Designing a small binder for a bacterial winged helix-turn-helix protein

The binder covers a surface formed mostly by a target helix, where exposed aromatic and aliphatic side chains lie among charged ones, and by the strands and loop beside it. The binder itself is a helical protein of 81 residues. All structures and changes in binding described here are computed, not measured.

Target sequence: MDPTPTDKKEKKEAMKKLRRSRSIWIKKASATVKSQKKSLKSIKEQLEKGAGTIPELADAIGMPTHEVLWFMAALKKYGEIVEAEKDGGYFRYALTENVSHKES

Starting binder sequence: SEEEVRSFARDLRPVWPAGMRRQFVRMALAQGLSPEEARRRADRLVRYLAGMSDVERARRILAMLDEGGFERLLEEAARAQ

In silico complex, binder last:
């Protein structure tokens, strides 16, 4: 008896089902990623104009404050923004690249 | 650092709980949960976090950014209820 070809065939079909399920998930996640990229771009464009607090950014962009809060937390985690200075217990955030950006 | 958590806690205050509930729903939907299940999980998570101090709540929400952190906190909230 040679169960290896049968096991390989069953494994191949299981992997095919897994890839198809992952493909559907990737499609749904892709639409979410596009929306997130637009929001992140808007935040970064606003930060190019200068450091800001989360409420200031939300007001300037017209984005709900809880969305700005979440995206800023993610940007900080991945090193794209830093705390530039404190403003009454709030951090003002700047793009990491702009902190080292001086006229010199 | 504890200073970063305290700063996040201050920023969180004006959007807690309604704004963060919406964010939790969005995150649950992104994981493939149905709208009904996403709302149920978000409500449970809000109740669980509401029993914490502002600083501890902020710390737990920040931890959701770690890989698998949201799922783990949803499970923790479910066990607490």
């Amino acid at each position: 008896m040679d169960p290896t070809p049968t096991d390989k065939k069953e494994k191949k079909e299981a992997m095919k089902k897994l890839r198809r399920s992952r493909s559907i998930w990737i499609k749904k996640a892709s639409a979410t990623v596009k929306s997130q990229k637009k929001s992140l771009k808007s935040i970064k464009e606003q930060l190019e104009k200068g450091a800001g607090t989360i409420p200031e950014l939300a007001d300037a962009i017209g984005m709900p404050t809880h969305e700005v809060l979440w995206f800023m937390a993610a940007l900080k985690k991945y090193g794209e923004i830093v705390e530039a200075e404190k403003d009454g217990g709030y951090f003002r955030y700047a793009l990491t690249e702009n902190v080292s950006h001086k006229e010199s | 650092s504890e200073e970063e958590v305290r700063s996040f806690a201050r920023d969180l205050r004006p959007v807690w709980p309604a704004g963060m509930r919406r964010q939790f729903v969005r995150m649950a939907l992104a994981q493939g949960l149905s709208p009904e299940e996403a709302r149920r999980r978000a409500d449970r998570l809000v109740r669980y976090l509401a029993g914490m101090s502002d600083v501890e709540r902020a710390r737990r929400i920040l931890a959701m950014l770690d890989e698998g952190g949201f799922e783990r906190l949803l499970e923790e909230a479910a066990r607490a209820q």

Each candidate makes substitutions in the current lead, the best binder so far, and is compared with it.

If we change arginine 26 to glutamate and leucine 65 to arginine, does binding go down?

Prediction: Yes, it drops, and the candidate has no reliable pose. In the lead, Arg26 forms a salt bridge with target Glu67, while Leu65 rests against target Trp70, Ala73, Ala74 and Lys77. Both replacements could bring like charges together, so either may be responsible.

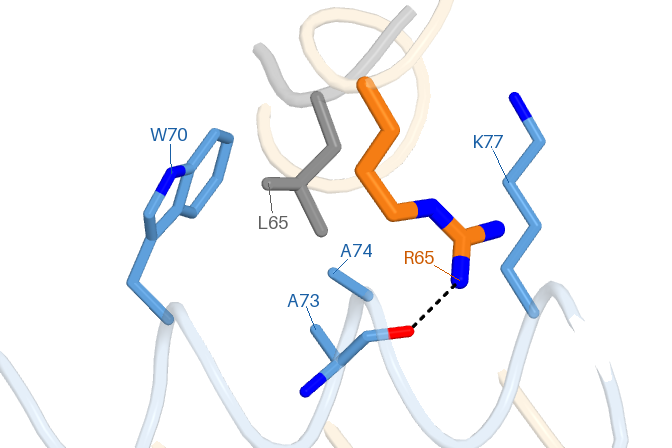
Leucine 65 to arginine near target Trp70, Ala73, Ala74 and Lys77, with the old side chain gray, the new one orange and target residues blue. Each close-up shows one of several predicted models, with close polar atoms joined by dashes; the text follows the consensus of the predictions, so the two can differ.

Is binding gained or reduced with aspartate 11 to glycine and aspartate 66 to leucine?

Prediction: Greatly reduced, with no dependable pose. The lead's Asp11 lies against target Ile54, Leu69 and Tyr90, and its Asp66 pairs with target Lys77. Glycine removes a side chain and may loosen the first helix, while leucine cannot form a salt bridge. Their effects cannot be separated.

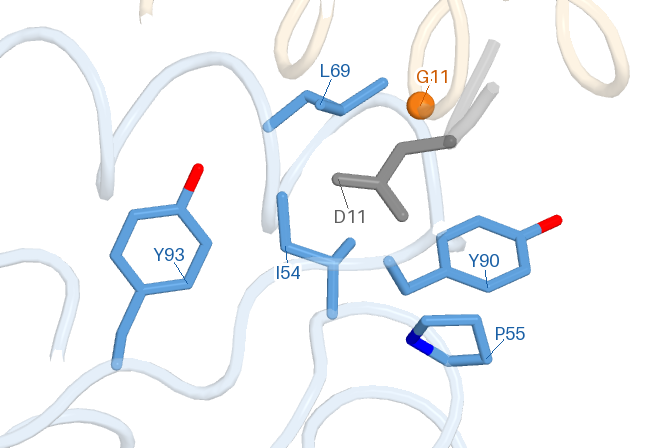
Aspartate 11 to glycine beside target Ile54, Leu69 and Tyr90.

Which binds more strongly, the current lead or a candidate with valine 15 to alanine?

Prediction: The lead does. Its Val15 sits against target Thr65 and His66, and alanine is probably too small to fill that space, though the candidate's placement is uncertain.

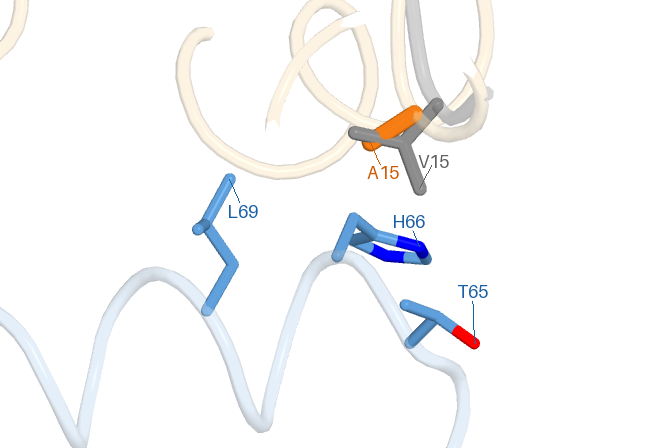
Valine 15 to alanine, overlaid on the lead's pose, near target Thr65, His66 and Leu69.

Does binding fall if we change glycine 19 to glutamate?

Prediction: Yes, steeply, and no convincing pose emerges. Gly19, in the binder's second helix, only grazes target His66. Glutamate may crowd this close approach, and it would bring negative charge near target Glu67.

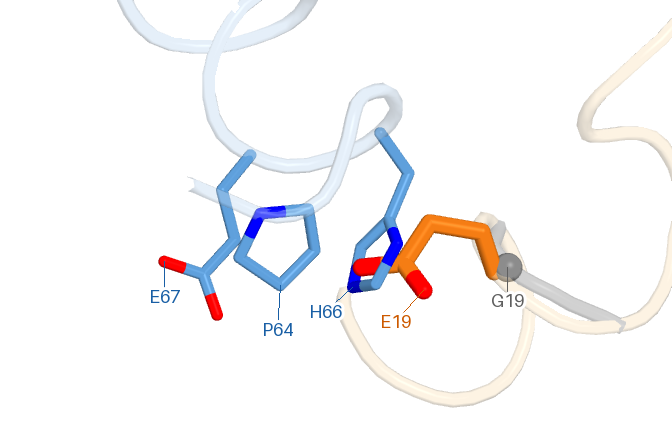
Glycine 19 to glutamate, overlaid on the lead's pose, near target Pro64, His66 and Glu67.

Is binding strengthened or weakened by leucine 49 to phenylalanine?

Prediction: Weakened, with an uncertain pose. Leu49, in the binder's third helix, makes no lasting contact with the target, so the contacts offer no explanation. The larger ring might disturb the binder's own packing.

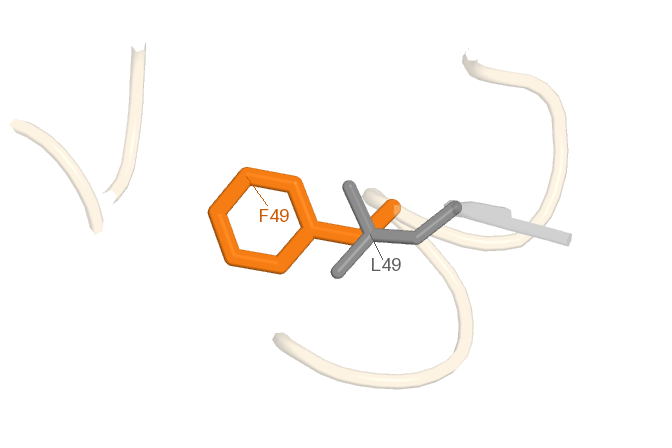
Leucine 49 to phenylalanine, with no target residue close enough to draw.

How does a candidate with glutamate 4 to leucine and isoleucine 61 to methionine rank against the lead?

Prediction: The lead binds more strongly. Binder Glu4 sits near the like charge of target Glu83, whereas leucine leans on target Lys76 and Lys77. However, Met61 only brushes target Trp70, which Ile61 presses against, and binder Leu12 loses target Leu69. That lost packing may outweigh any relief of repulsion.

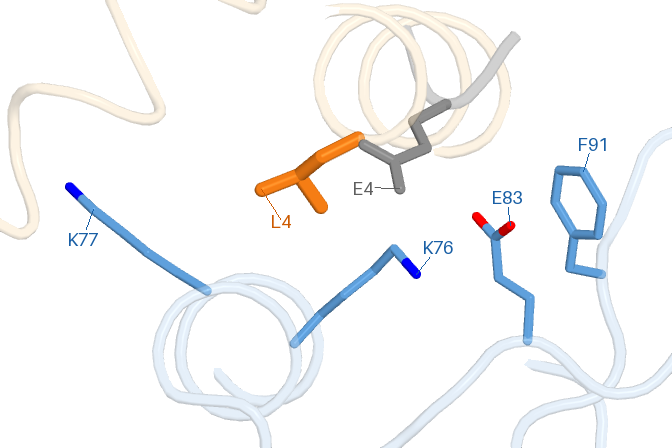
Glutamate 4 to leucine among target Lys76, Lys77, Glu83 and Phe91.

If we introduce valine 15 to threonine, does binding go down?

Prediction: Yes, it drops, and the pose is unreliable. Threonine has nearly valine's shape but swaps a methyl for a hydroxyl. Together with the alanine result, this suggests that the spot against target Thr65 and His66 favors a nonpolar side chain of valine's size.

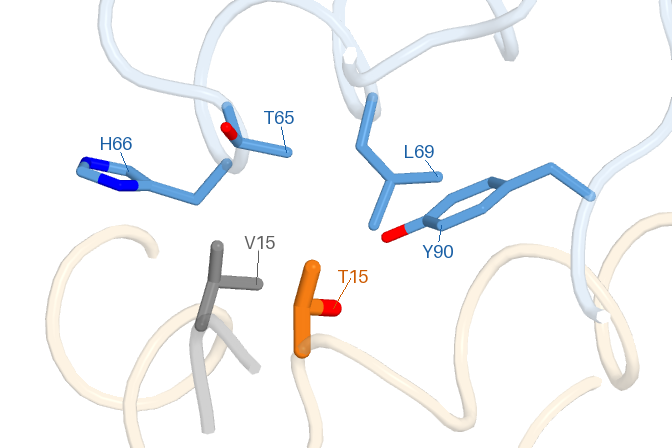
Valine 15 to threonine near target Thr65, His66, Leu69 and Tyr90.

Is binding gained or reduced with isoleucine 61 to histidine and leucine 65 to alanine?

Prediction: Sharply reduced, with no trustworthy pose. Both original residues lie in the binder's fourth helix and cover target Trp70, with Leu65 also reaching target Ala73, Ala74 and Lys77. Making one polar and the other small probably strips away much of that hydrophobic cover.

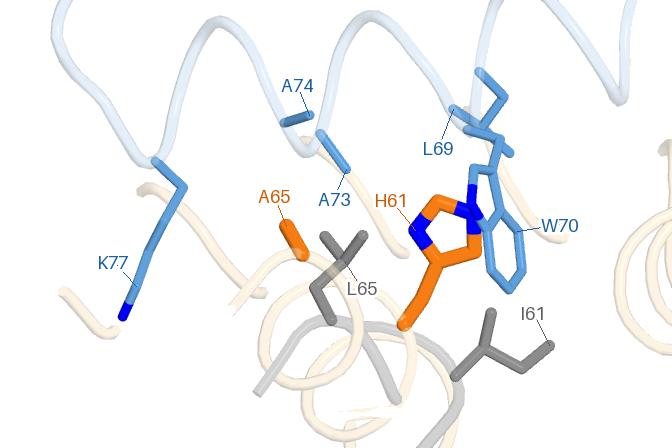
Isoleucine 61 to histidine and leucine 65 to alanine around target Trp70, Ala73, Ala74 and Lys77.

Which binds more strongly, the lead or a candidate with glutamate 3 to threonine?

Prediction: Neither; they look about equivalent, and the lead stays. Binder Glu3 pairs with target Lys86 and touches target Phe91, while threonine keeps neither contact. The salt bridge may be worth little, or its loss may be offset because binder Glu4 no longer sits close to target Glu83.

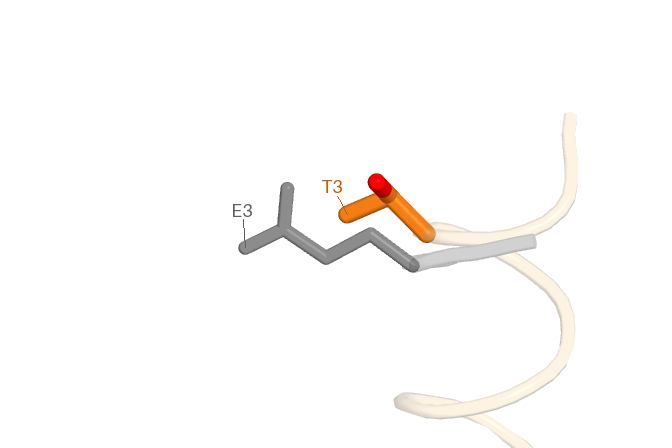
Glutamate 3 to threonine, with the old binder overlaid on the new pose and no target residue close enough to draw.

Does binding fall if we change glutamate 4 to glycine?

Prediction: No, it rises, and this candidate becomes the current lead. Glycine scarcely touches target Lys76 and Glu83, but it removes a negative charge beside the latter, which plausibly explains the gain. Binder Asp11 gives up target Leu69 and gains a hydrogen bond to target Tyr93. Binder Arg22 meets target His66, and binder Leu65 adds a backbone hydrogen bond to target Lys77.

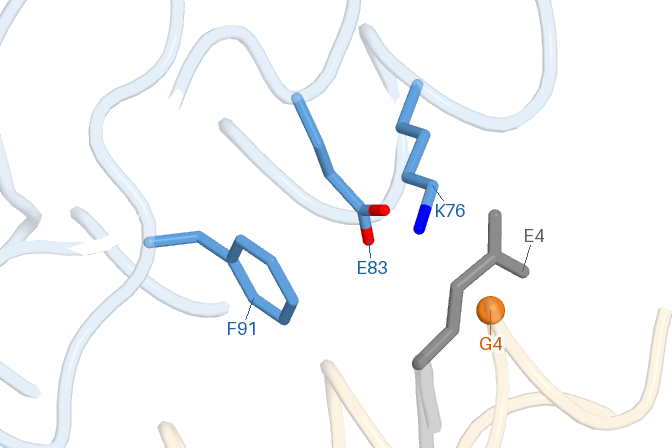
Glutamate 4 to glycine near target Lys76, Glu83 and Phe91.

Is binding strengthened or weakened by arginine 26 to tyrosine?

Prediction: Weakened. Arginine's salt bridge to target Glu67 disappears, and tyrosine finds no stable contact in its place. Hydrogen bonds from binder Ser7 to target Tyr93 and from binder Leu65 to target Lys77 also go. Both replacements tried at position 26 are consistent with a preference for positive charge.

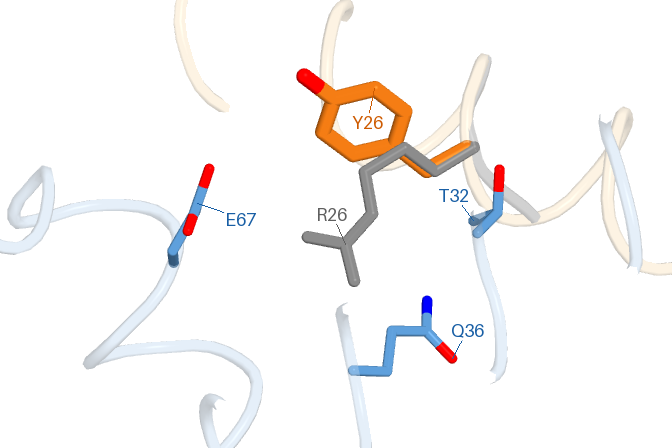
Arginine 26 to tyrosine, with the old binder overlaid on the new pose, near target Thr32, Gln36 and Glu67.

How does a candidate with phenylalanine 8 to tryptophan rank against the lead?

Prediction: The candidate appears stronger and takes over as lead. Tryptophan keeps phenylalanine's packing against target Leu69 and Ala73 and adds a hydrogen bond to the Leu69 backbone. Its ring NH, which phenylalanine lacks, probably helps anchor it.

Nearby, binder Arg10 gains a hydrogen bond to the backbone of target Gly89, and binder Glu3 and Asp11 settle against target Phe91 and Tyr90, respectively. The gain comes despite the loss of hydrogen bonds to target Tyr93 and of binder Met20's contact with target Trp70.

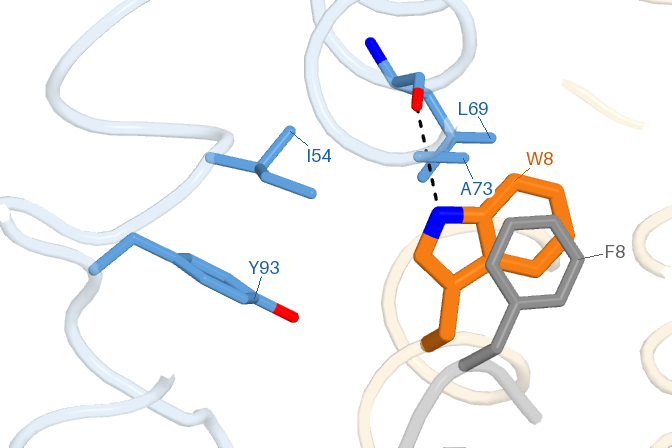
Phenylalanine 8 to tryptophan among target Ile54, Leu69, Ala73 and Tyr93.

If we introduce arginine 10 to asparagine and glutamine 23 to arginine, does binding go down?

Prediction: No, it goes up, and both substitutions are carried forward. Binder Asn10 preserves the hydrogen bond to target Gly89 and the contact with target Tyr90. Binder Arg23 lies against target Trp70 as glutamine does, and adds a salt bridge to target Glu67. Binder Ser7 also gains contact with target Tyr90, and binder Gly19 forms a backbone hydrogen bond to target His66. The new charge pair is a plausible cause, but neither substitution is tested alone.

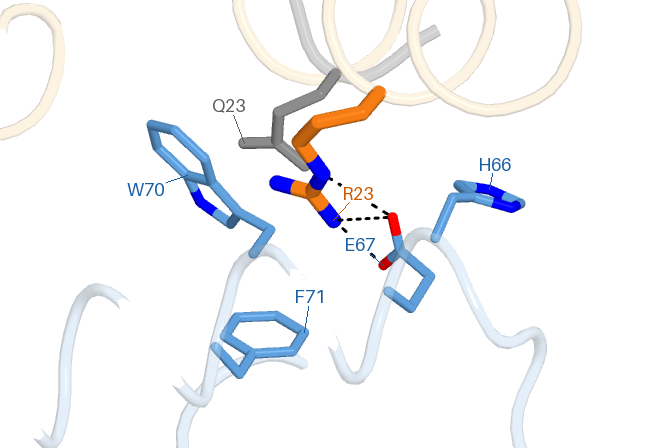
Glutamine 23 to arginine beside target His66, Glu67, Trp70 and Phe71.

Is binding gained or reduced with glutamate 3 to arginine and serine 7 to arginine?

Prediction: Reduced. Binder Arg3 loses glutamate's contacts with target Lys86 and Phe91. Binder Arg7 gains a salt bridge to target Glu83 but gives up serine's contact with target Tyr90 and its hydrogen bond to the Phe91 backbone. A few contacts appear elsewhere, while binder Asn10 and Gly19 lose their hydrogen bonds. The new salt bridge seems too little compensation.

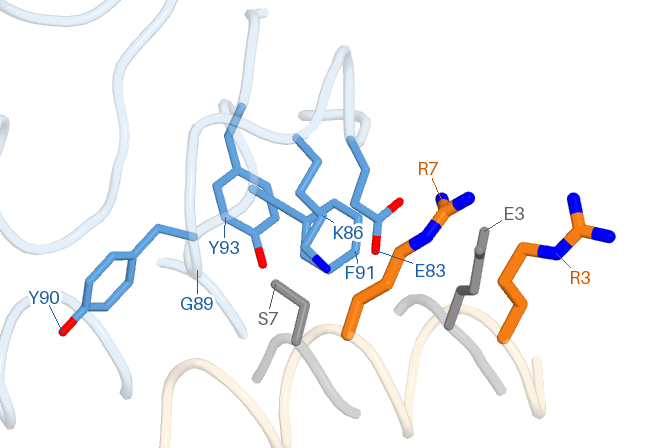
Glutamate 3 to arginine and serine 7 to arginine near target Glu83, Lys86, Tyr90 and Phe91.

Which binds more strongly, the lead or a candidate with aspartate 11 to glutamate and arginine 23 to glutamine?

Prediction: The lead, by a wide margin. Binder Gln23 still touches target Trp70 but loses the salt bridge to target Glu67. Binder Glu11 keeps target Ile54 and Tyr90 and also reaches Leu69, perhaps pushing its charge into nonpolar surroundings. Binder Ser7 loses target Tyr90, and Gly19 loses its hydrogen bond. Either substitution could contribute.

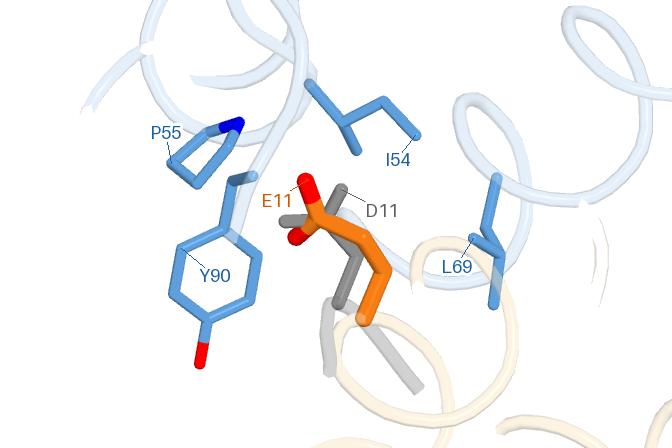
Aspartate 11 to glutamate near target Ile54, Pro55, Leu69 and Tyr90.

Does binding fall if we change glutamate 3 to aspartate and arginine 22 to lysine?

Prediction: No, it holds roughly steady, and the lead is retained. Both substitutions conserve charge. Binder Asp3 still pairs with target Lys86 and touches target Phe91, while binder Lys22, like arginine, only skims target His66.

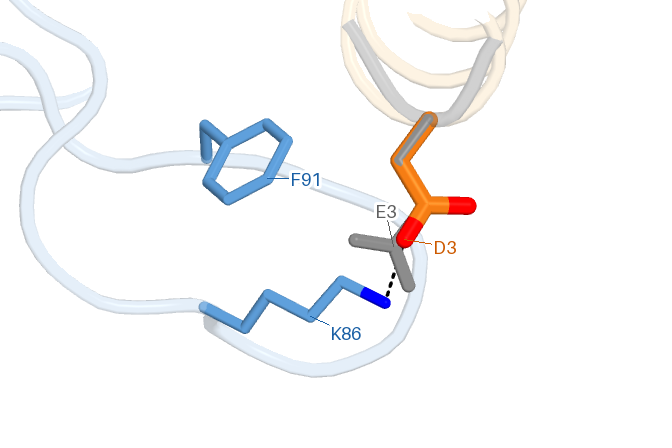
Glutamate 3 to aspartate beside target Lys86 and Phe91.

Is binding strengthened or weakened by leucine 62 to glutamate?

Prediction: Greatly weakened. Binder Leu62 makes only glancing contact with target Ala73, and glutamate makes none that persists. Yet binder Trp8 and Gly19 lose their hydrogen bonds, and Ser7 loses target Tyr90. Leucine may support the packing that positions the binder's helices, a role poorly suited to a charged residue.

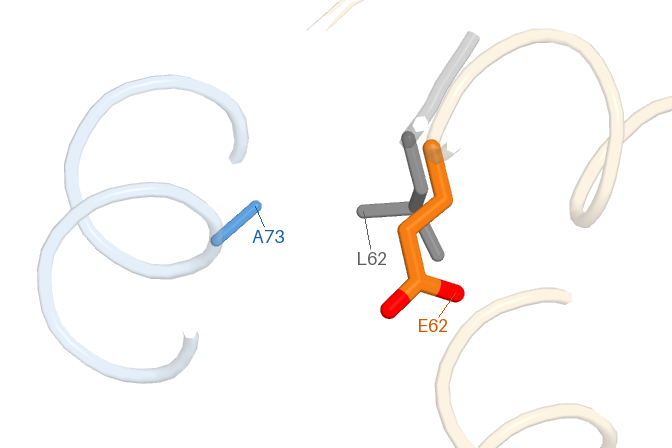
Leucine 62 to glutamate near target Ala73.

How does a candidate with valine 15 to tyrosine rank against the lead?

Prediction: The lead binds far more strongly. Tyrosine still contacts target Thr65 and His66, but binder Gly19 loses its hydrogen bond to His66 and binder Ser7 loses target Tyr90. The bulky ring may hold the surfaces apart. Smaller, more polar and larger replacements all fare worse than valine.

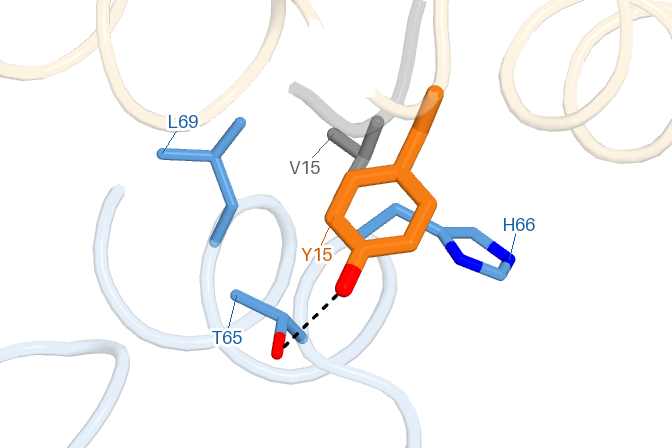
Valine 15 to tyrosine near target Thr65, His66 and Leu69.

The best design overall carries glutamate 4 to glycine, phenylalanine 8 to tryptophan, arginine 10 to asparagine and glutamine 23 to arginine. It is predicted to bind far more strongly than the starting binder, and its interface is modelled with confidence.

Final binder sequence: SEEGVRSWANDLRPVWPAGMRRRFVRMALAQGLSPEEARRRADRLVRYLAGMSDVERARRILAMLDEGGFERLLEEAARAQ

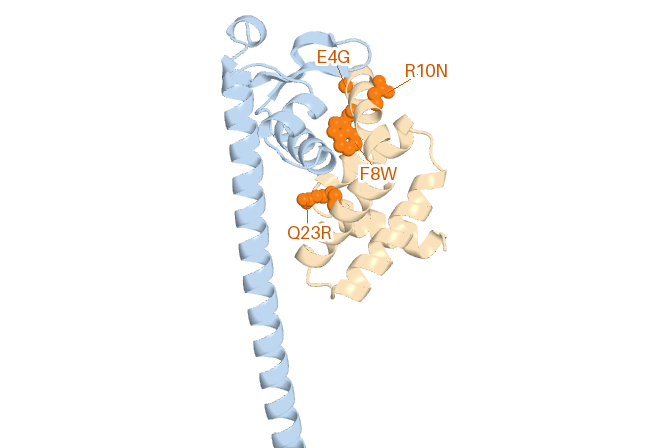
The whole final complex, with the target pale blue, the binder pale orange and side chains that differ from the start as orange spheres.

What does this target want from a binder?

The predictions favor hydrophobic cover for target Trp70, supplied by binder Met27, Ile61, Met64 and Leu65, with Leu62 in apparent support. Target Leu69 suits binder Leu12 and Trp8, an aromatic residue that also donates a hydrogen bond. Near target Thr65 and His66, the modelled fit favors valine at binder position 15 and glycine at 19.

Around that center, the favored design sets arginines 23 and 26 against target Glu67, and Asp66 against target Lys77. Its compact polar residues Ser7, Asn10 and Asp11 line target Gly89 to Phe91, while binder position 3 appears more forgiving. The predictions argue against negative charge at binder positions 4, 19 and 62, removing the positive charge at 26, adding bulk at 15 or 49, and thinning the cover over target Trp70.